# Side-chain swaps in a nanobody against a ModE family regulator

The target, a ModE family transcriptional regulator from Faecalibacterium (possibly one domain of it): MKIQEKSKGSVSVLMTQERPGSTARGPQHVMMKLQIYNTSPHFGKGIVSIMMLVRQGSSLRAACAQMGLSYSKAWRLLKSAEADLGIPLLDTQKGGTKRAGSTLTPQGEELLDRYLAFEKEAREAVFAAFEKHFKADDAFQK

The starting nanobody: QVQLVESGGGLVQPGRSLRLSCAASGYSLYDLLTAWYRQAPGKQRELVASILWTGSTNYADSVKGRFTISRDNGKNTVYLQMNSLKPEDTAVYYCNVDDRGYWGQGTQVTVSS

Co-folded model of the target and the binder:
């Protein structure tokens, strides 16, 4: 399980046992935060979410509005991730039915698909490890 | 194992309401993009509504003003409140997490007099 090196040091993947009448004491959930990077960790949940919204048909400006980010901040984050990874993420074409940055580049599509597959696998592994170390006995389940 | 379980579907008359639920087990929805899709007989699966972890929502034009997506992080559950149901809303409704990541098995909604 890879843990983000530059975060606040928390490792959590929220996990719930949805049973009526069970106690809710002790560690019940785990949450994690992942970023991939070459030298500086920029590509993670924020940028991934922008990219998912754009792929669903949102303009970059609409995606930013939905996320509560200024357009200029989102653009800077995207450019930082592109520079760090050496991979173009959004298409900057003009004159179409969408504004510049409204579609993913082919490389951006591939990176997004790989990241989502990677994150899915990581969540499953973290869940298994959490169960093993915190749910296998009653030491902390009161 | 990670699972998404939809519930709340059924047979209802036009004009009535239903609330769909999607409960996740095995991982948190807290920081994930979640969505409802639907697929009517003979049609392609289409996005109905999506919600970001920030609470921001997006809706298909055909359901704006009638459907509301929401979520409860404490219950690790996403909801679709469907008001003013029409026969055209008849479909299997699917819960989705992280675009192409996790899918539920679907719950049938049938709107018929």
């Amino acid at each position: 399980m890879k843990i983000q090196e530059k975060s606040k040091g928390s490792v959590s993947v929220l996990m719930t046992q949805e049973r009526p009448g069970s106690t809710a004491r002790g560690p019940q959930h785990v949450m994690m935060k992942l970023q991939i990077y070459n030298t500086s960790p920029h590509f993670g949940k924020g940028i991934v979410s922008i990219m998912m919204l754009v792929r669903q048909g949102s303009s970059l400006r609409a995606a930013c509005a939905q996320m509560g980010l200024s357009y200029s901040k989102a653009w800077r984050l995207l450019k930082s991730a592109e520079a760090d990874l050496g991979i173009p993420l959004l298409d900057t074409q003009k004159g179409g039915t969408k504004r510049a940055g409204s579609t993913l580049t082919p490389q951006g599509e591939e990176l997004l698909d790989r990241y989502l597959a990677f994150e899915k696998e990581a969540r499953e592994a973290v869940f298994a490890a959490f169960e093993k170390h915190f749910k296998a006995d009653d030491a902390f389940q009161k | 194992q990670v699972q998404l379980v939809e519930s709340g579907g059924g047979l209802v008359q036009p004009g009535r309401s239903l609330r769909l639920s999607c409960a996740a087990s095995g991982y948190s929805l807290y920081d994930l993009l979640t969505a409802w899709y639907r697929q009517a007989p003979g049609k392609q699966r289409e996005l109905v509504a999506s919600i970001l972890w920030t609470g921001s929502t997006n809706y298909a034009d055909s359901v704006k003003g009638r459907f509301t997506i929401s979520r409860d992080n404490g219950k690790n559950t996403v909801y679709l409140q469907m008001n003013s149901l029409k026969p055209e809303d008849t479909a299997v409704y699917y819960c989705n997490v992280d675009d192409r990541g996790y899918w539920g098995q679907g719950t049938q909604v049938t709107v018929s007099s």

The site is mostly helical. On the target, M52, L53, M67 and L116 offer nonpolar surface among polar and charged residues such as K45, R55, Q66, E119, K120 and R123, while M31 lies in a loop. The nanobody meets this surface with its three binding loops, CDR1, CDR2 and CDR3, and part of its framework. Residues are numbered sequentially along each chain, not by an antibody scheme.

All structures and effects here come from computation, not from experiment. Each mutant is built from and compared with the parent sequence, meaning the best design up to that point.

## L to Q at position 32

Swapping L to Q at position 32 in CDR1 is predicted to be harmful. L32 lies against the target's R123, whereas the mutant has no reliable modelled pose. Arginine has a hydrocarbon stem beneath its charged tip, which may suit leucine better than a polar amide.

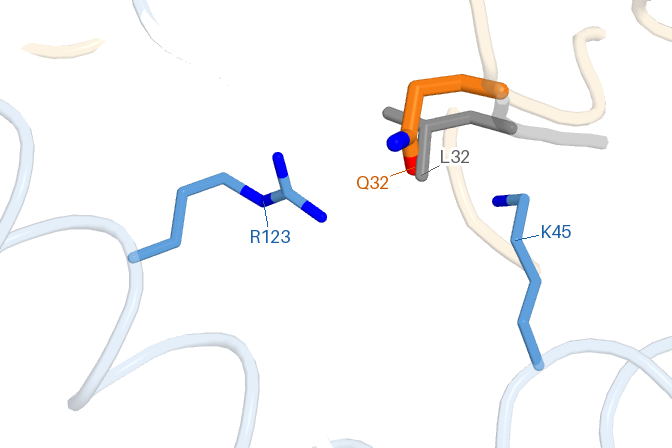
The L to Q swap at position 32 near K45 and R123, with the old side chain gray, the new one orange and target residues blue. Only one of the repeated predictions is pictured each time, with dashes for its possible hydrogen bonds; the discussion ignores those that don't recur across predictions.

## Y to R at position 27

Y to R at position 27 in CDR1 is predicted to be harmful. Y27 only grazes the target's R123, and the mutant cannot be placed with confidence. Putting one positive charge near another is a plausible cause, as is losing a ring that may support the loop.

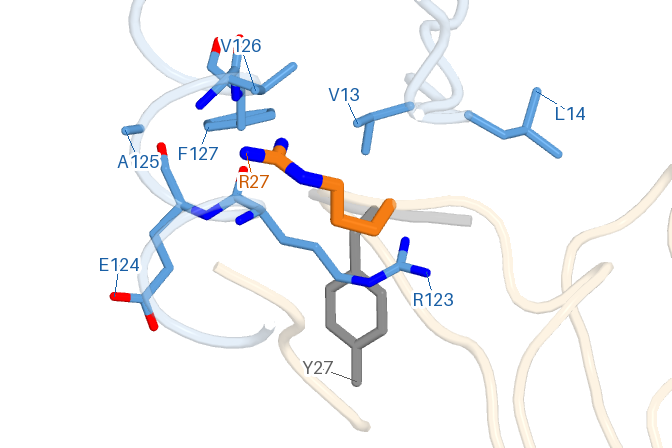
Y to R at position 27, laid onto the parent's pose, with target residues including R123, E124 and F127.

## T to I at position 54

The model predicts harm from T to I at position 54 in CDR2. T54 brushes the target's Q66, and with isoleucine the pose becomes uncertain. The swap trades a hydroxyl for hydrocarbon, suggesting that this edge of the site prefers a polar group.

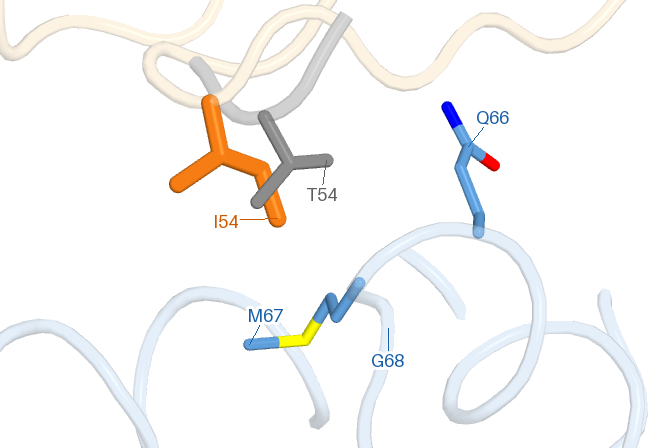
T to I at position 54, with target Q66, M67 and G68.

## N to G at position 58 and D to Q at position 98

Together, N to G at position 58 in CDR2 and D to Q at position 98 in CDR3 are predicted to be helpful. D98 rests on the target's L116 but sits close to the like charge of E119. Neutral Q98 hydrogen bonds to E119 and lies against target M52. The pose shifts, and the binder's Y102 gains a hydrogen bond to target E124, while position 58 only skims Q66 before and after.

Turning a repulsion into a hydrogen bond is an attractive explanation, although neither swap is tested alone. Both enter the parent sequence.

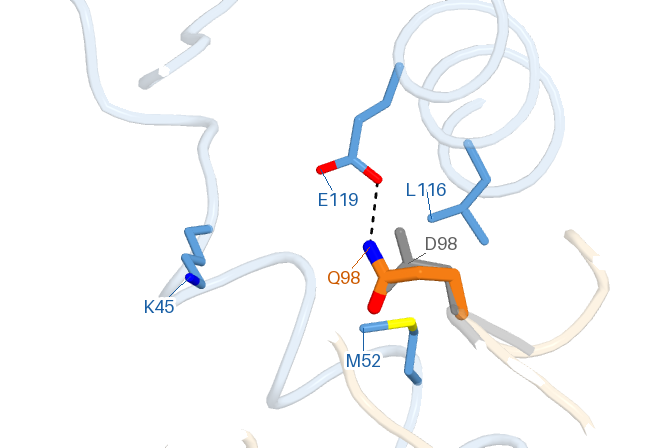
D to Q at position 98, with target K45, M52, L116 and E119.

## D to V at position 99 and Y to E at position 102

Combining D to V at position 99 with Y to E at position 102, both in CDR3, is predicted to be harmful. V99 keeps contact with the target's M52 and reaches Q56, but cannot form the salt bridge that D99 makes with R55. Y102 lies against target K120 and hydrogen bonds to E124, whereas E102 hardly meets K120 despite their opposite charges.

The binder's Q98 also loses its hydrogen bond to E119, and its R100 a salt bridge to E109. Either swap could be unsettling the loop.

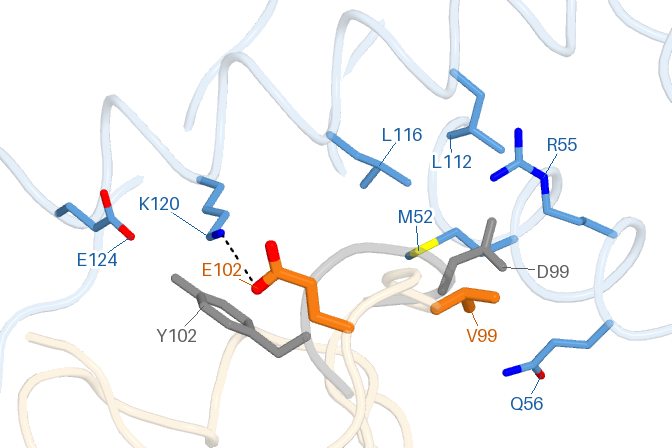
D to V at position 99 and Y to E at position 102, with target residues including M52, R55, K120 and E124.

## L to G at position 52 and Y to M at position 102

L to G at position 52 in CDR2, paired with Y to M at position 102 in CDR3, is predicted to be harmful. The binder's L52 nestles against target L53, Q66 and M67, but glycine has no side chain to fill that space and only grazes the last two. M102 finds no lasting contact in place of the tyrosine's with K120 and E124. The nanobody adopts a different pose, and the blame cannot be divided between the swaps.

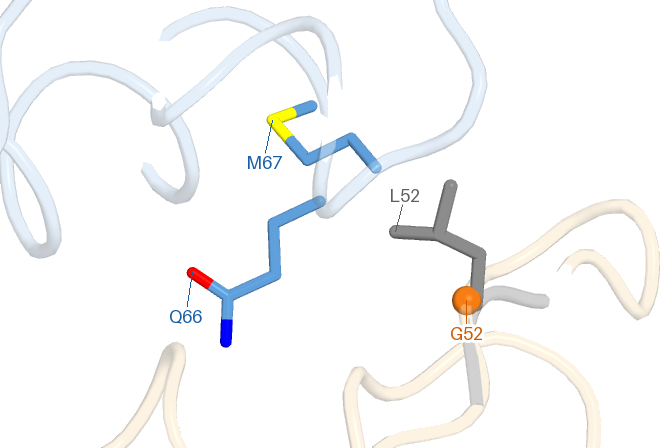
L to G at position 52, with the parent laid onto the new pose beside target Q66 and M67.

## A to N at position 35, W to S at position 53 and S to Y at position 56

The mutant with A to N at position 35, W to S at position 53 and S to Y at position 56 carries changes predicted to be very harmful, and no dependable pose emerges. In the parent, A35 of CDR1 just reaches the target's Q56. In CDR2, W53 covers target K45 and S49, and S56 hydrogen bonds with Q66. Removing a broad ring or crowding a close polar contact could each be costly, but no swap is isolated.

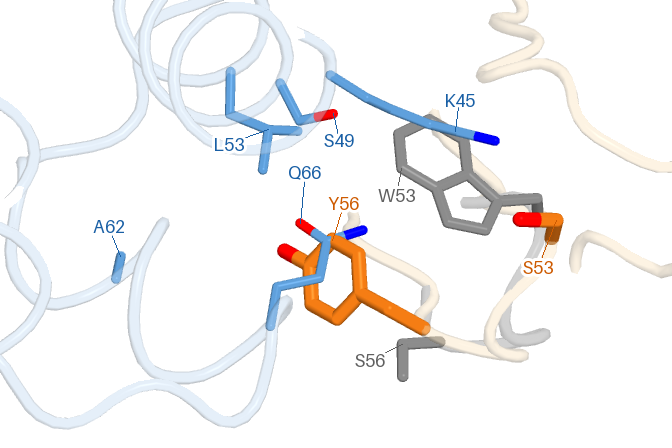
S to Y at position 56 and W to S at position 53, laid onto the parent's pose, with target K45, S49, L53, A62 and Q66.

## L to Y at position 52

On its own, L to Y at position 52 is predicted to be harmful. Tyrosine still lies against the target's Q66 and M67, but contact with L53 is lost and the pose shifts. Taken with the glycine mutant, this suggests a space better suited to a medium-sized aliphatic side chain.

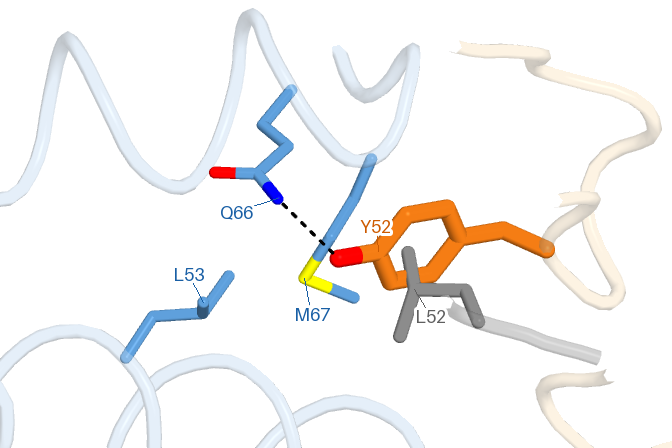
L to Y at position 52, with target L53, Q66 and M67.

## Y to N at position 30, A to L at position 35 and D to N at position 99

Swapping Y to N at position 30, A to L at position 35 and D to N at position 99 is predicted to be highly harmful, leaving the pose unresolved. The mutant gives up the Y30 ring that rests on target M31, adds bulk near target Q56, and removes the charge that pairs D99 with target R55. Asparagine resembles aspartate in shape but cannot make a salt bridge. Any of these changes may contribute.

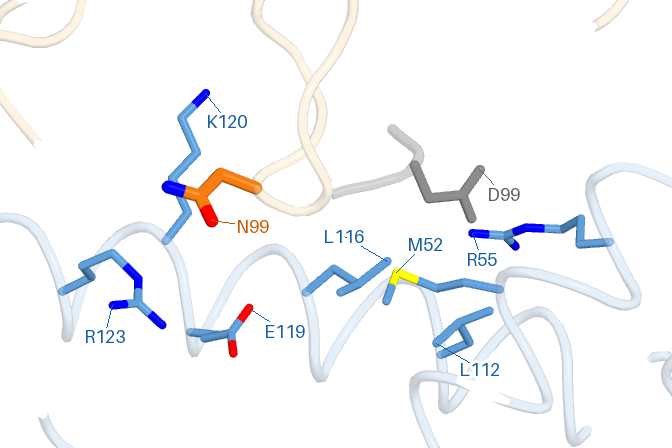
D to N at position 99, laid onto the parent's pose, with target residues including M52, R55 and L116.

## S to D at position 50

The single swap of S to D at position 50 in CDR2 is predicted to be very harmful. S50 makes only glancing contact with the target's L53, Q56 and Q66, yet the mutant has no trustworthy pose. A carboxylate here would probably be shielded from water with no positive partner, so even a lightly contacting position can be restrictive.

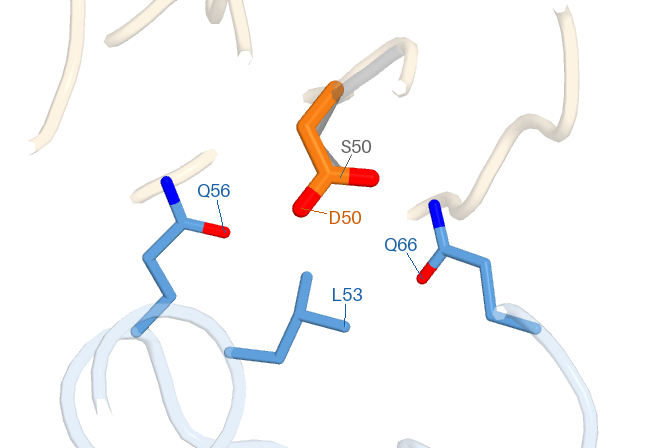
S to D at position 50, laid onto the parent's pose, with target L53, Q56 and Q66.

## N to P at position 96 and D to H at position 99

A strongly harmful effect is predicted for N to P at position 96 with D to H at position 99, and the model settles on no convincing pose. N96 scarcely meets the target's Q56, but proline could distort the backbone at the base of CDR3. Histidine removes the negative charge facing target R55. Every mutant lacking D99 has fared worse, though always with another swap present.

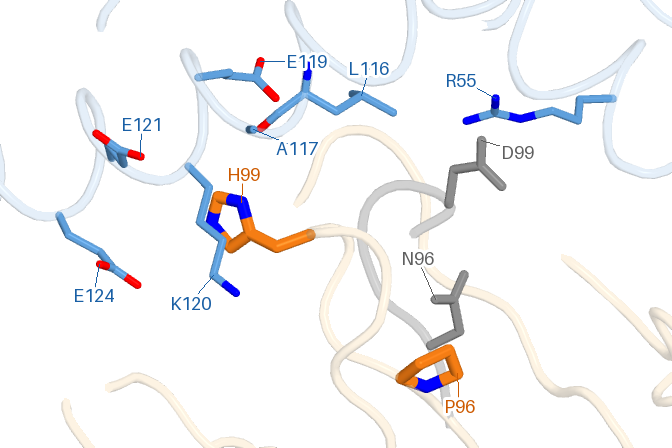
D to H at position 99 and N to P at position 96, laid onto the parent's pose, with target residues including R55, L116, E119 and K120.

## S to G at position 56

S to G at position 56 in CDR2 is predicted to be helpful. Serine touches the target's Q66 and hydrogen bonds to it through both side chain and backbone, while glycine keeps only the backbone bond. The contacts therefore do not explain the gain, though glycine may let the turn relax. G56 joins the parent sequence.

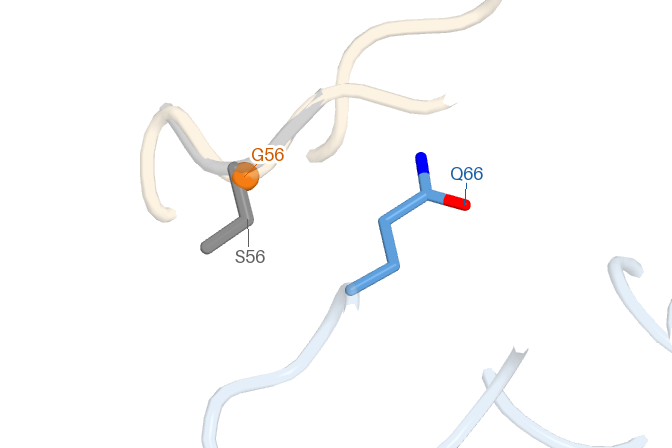
S to G at position 56, with the parent laid onto the new pose beside target Q66.

## G to T at position 101

G to T at position 101 in CDR3 is also predicted to be helpful. In the current parent, G101 has no persistent target contact, whereas threonine rests against the target's K120. The binder's R100 loses its salt bridges to E109 and D113, so the added packing, or perhaps a stiffer loop, appears to outweigh them. T101 is carried forward.

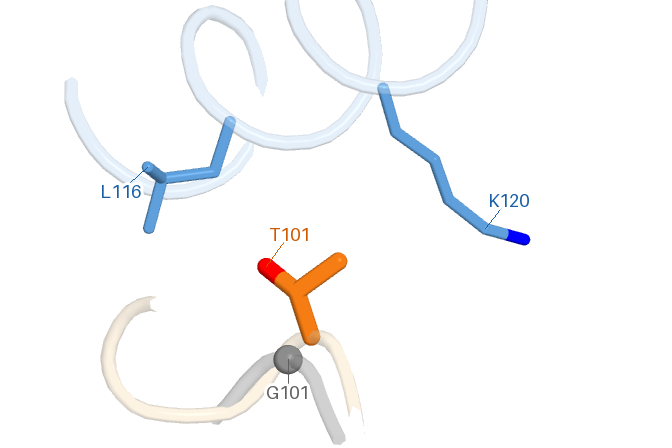
G to T at position 101, with target L116 and K120.

## S to P at position 28

Swapping S to P at position 28 in CDR1 is predicted to be harmless, with about the same outcome as the parent. S28 makes no regular contact, and proline merely brushes the target's V30. The loop seems to tolerate the rigid ring without profiting from it, and the parent sequence stays unchanged.

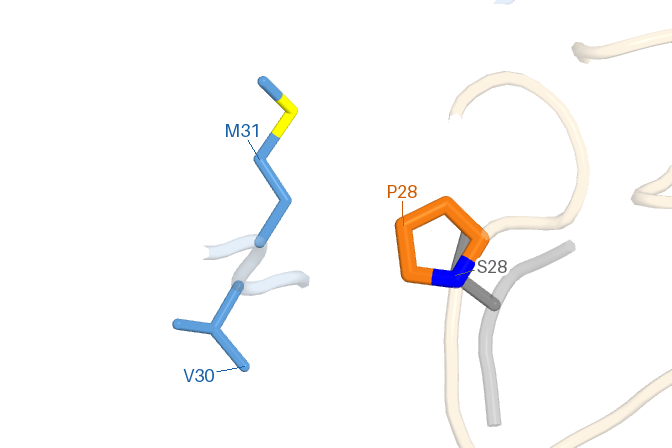
S to P at position 28, with target V30 and M31.

## S to P at position 28, Y to S at position 30 and T to N at position 54

The combination of S to P at position 28, Y to S at position 30 and T to N at position 54 is predicted to be helpful. S30 only skims the target's M31, where Y30 used to rest, but the binder's P28 and Y27 now lie against that methionine. N54 hydrogen bonds to the backbone of target M67, which fits the polar preference suggested by the isoleucine mutant.

Elsewhere, the binder's W53 gains a hydrogen bond to S49, its D31 loses a backbone bond to K45, and its L52 draws away from L53 and Q66. Proline alone made little difference, so the gain probably needs at least one of the other swaps. All three are kept.

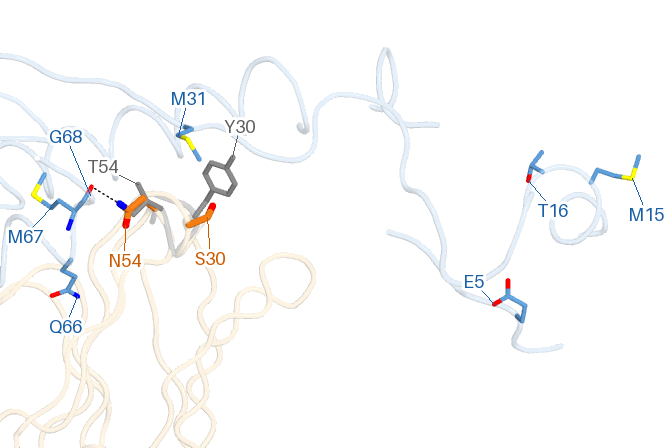
Y to S at position 30 and T to N at position 54, with target residues including M31, Q66, M67 and G68.

## The resulting design

The best design overall: QVQLVESGGGLVQPGRSLRLSCAASGYPLSDLLTAWYRQAPGKQRELVASILWNGGTGYADSVKGRFTISRDNGKNTVYLQMNSLKPEDTAVYYCNVQDRTYWGQGTQVTVSS

It differs from the start by P28, S30, N54, G56, G58, Q98 and T101. It is predicted to be far better than the starting nanobody, and its interface is modelled with confidence.

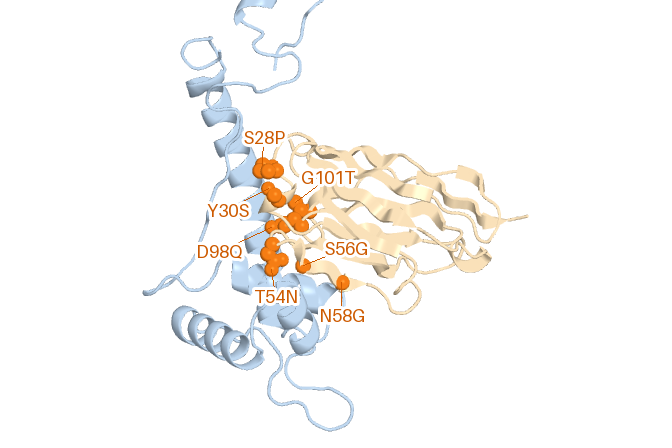
The whole final complex, with the target pale blue, the binder pale orange and side chains that differ from the start as orange spheres.

## What this target wants from a binder

In CDR1, the predictions favor rings at positions 27 and 28 against the target's M31, and leucine over glutamine at 32. The final model also pairs the binder's D31 with K45 and sets its L33 against target M52 and L53.

In CDR2, they favor small, uncharged S50 and G56 hydrogen bonding to the target's Q66, with leucine at 52 against M67 and a polar residue at 54 for that methionine's backbone. W53 covers target K45 and bonds to S49, while framework Y37 and L47 meet target Q56.

In CDR3, the favored pattern is a neutral hydrogen-bond donor at 98 facing the target's E119, aspartate at 99 facing R55, and T101 and Y102 along K120. R100 again bridges to target D113 in the final model. Support for positions 53, 98, 99 and 102 comes from contacts and combined swaps, so it is less direct.

The predictions argue against arginine at 27, aspartate at 50, tyrosine at 52 and isoleucine at 54. More tentatively, they discourage enlarging positions 35 or 56, placing proline at 96, or giving up W53, D99 or Y102.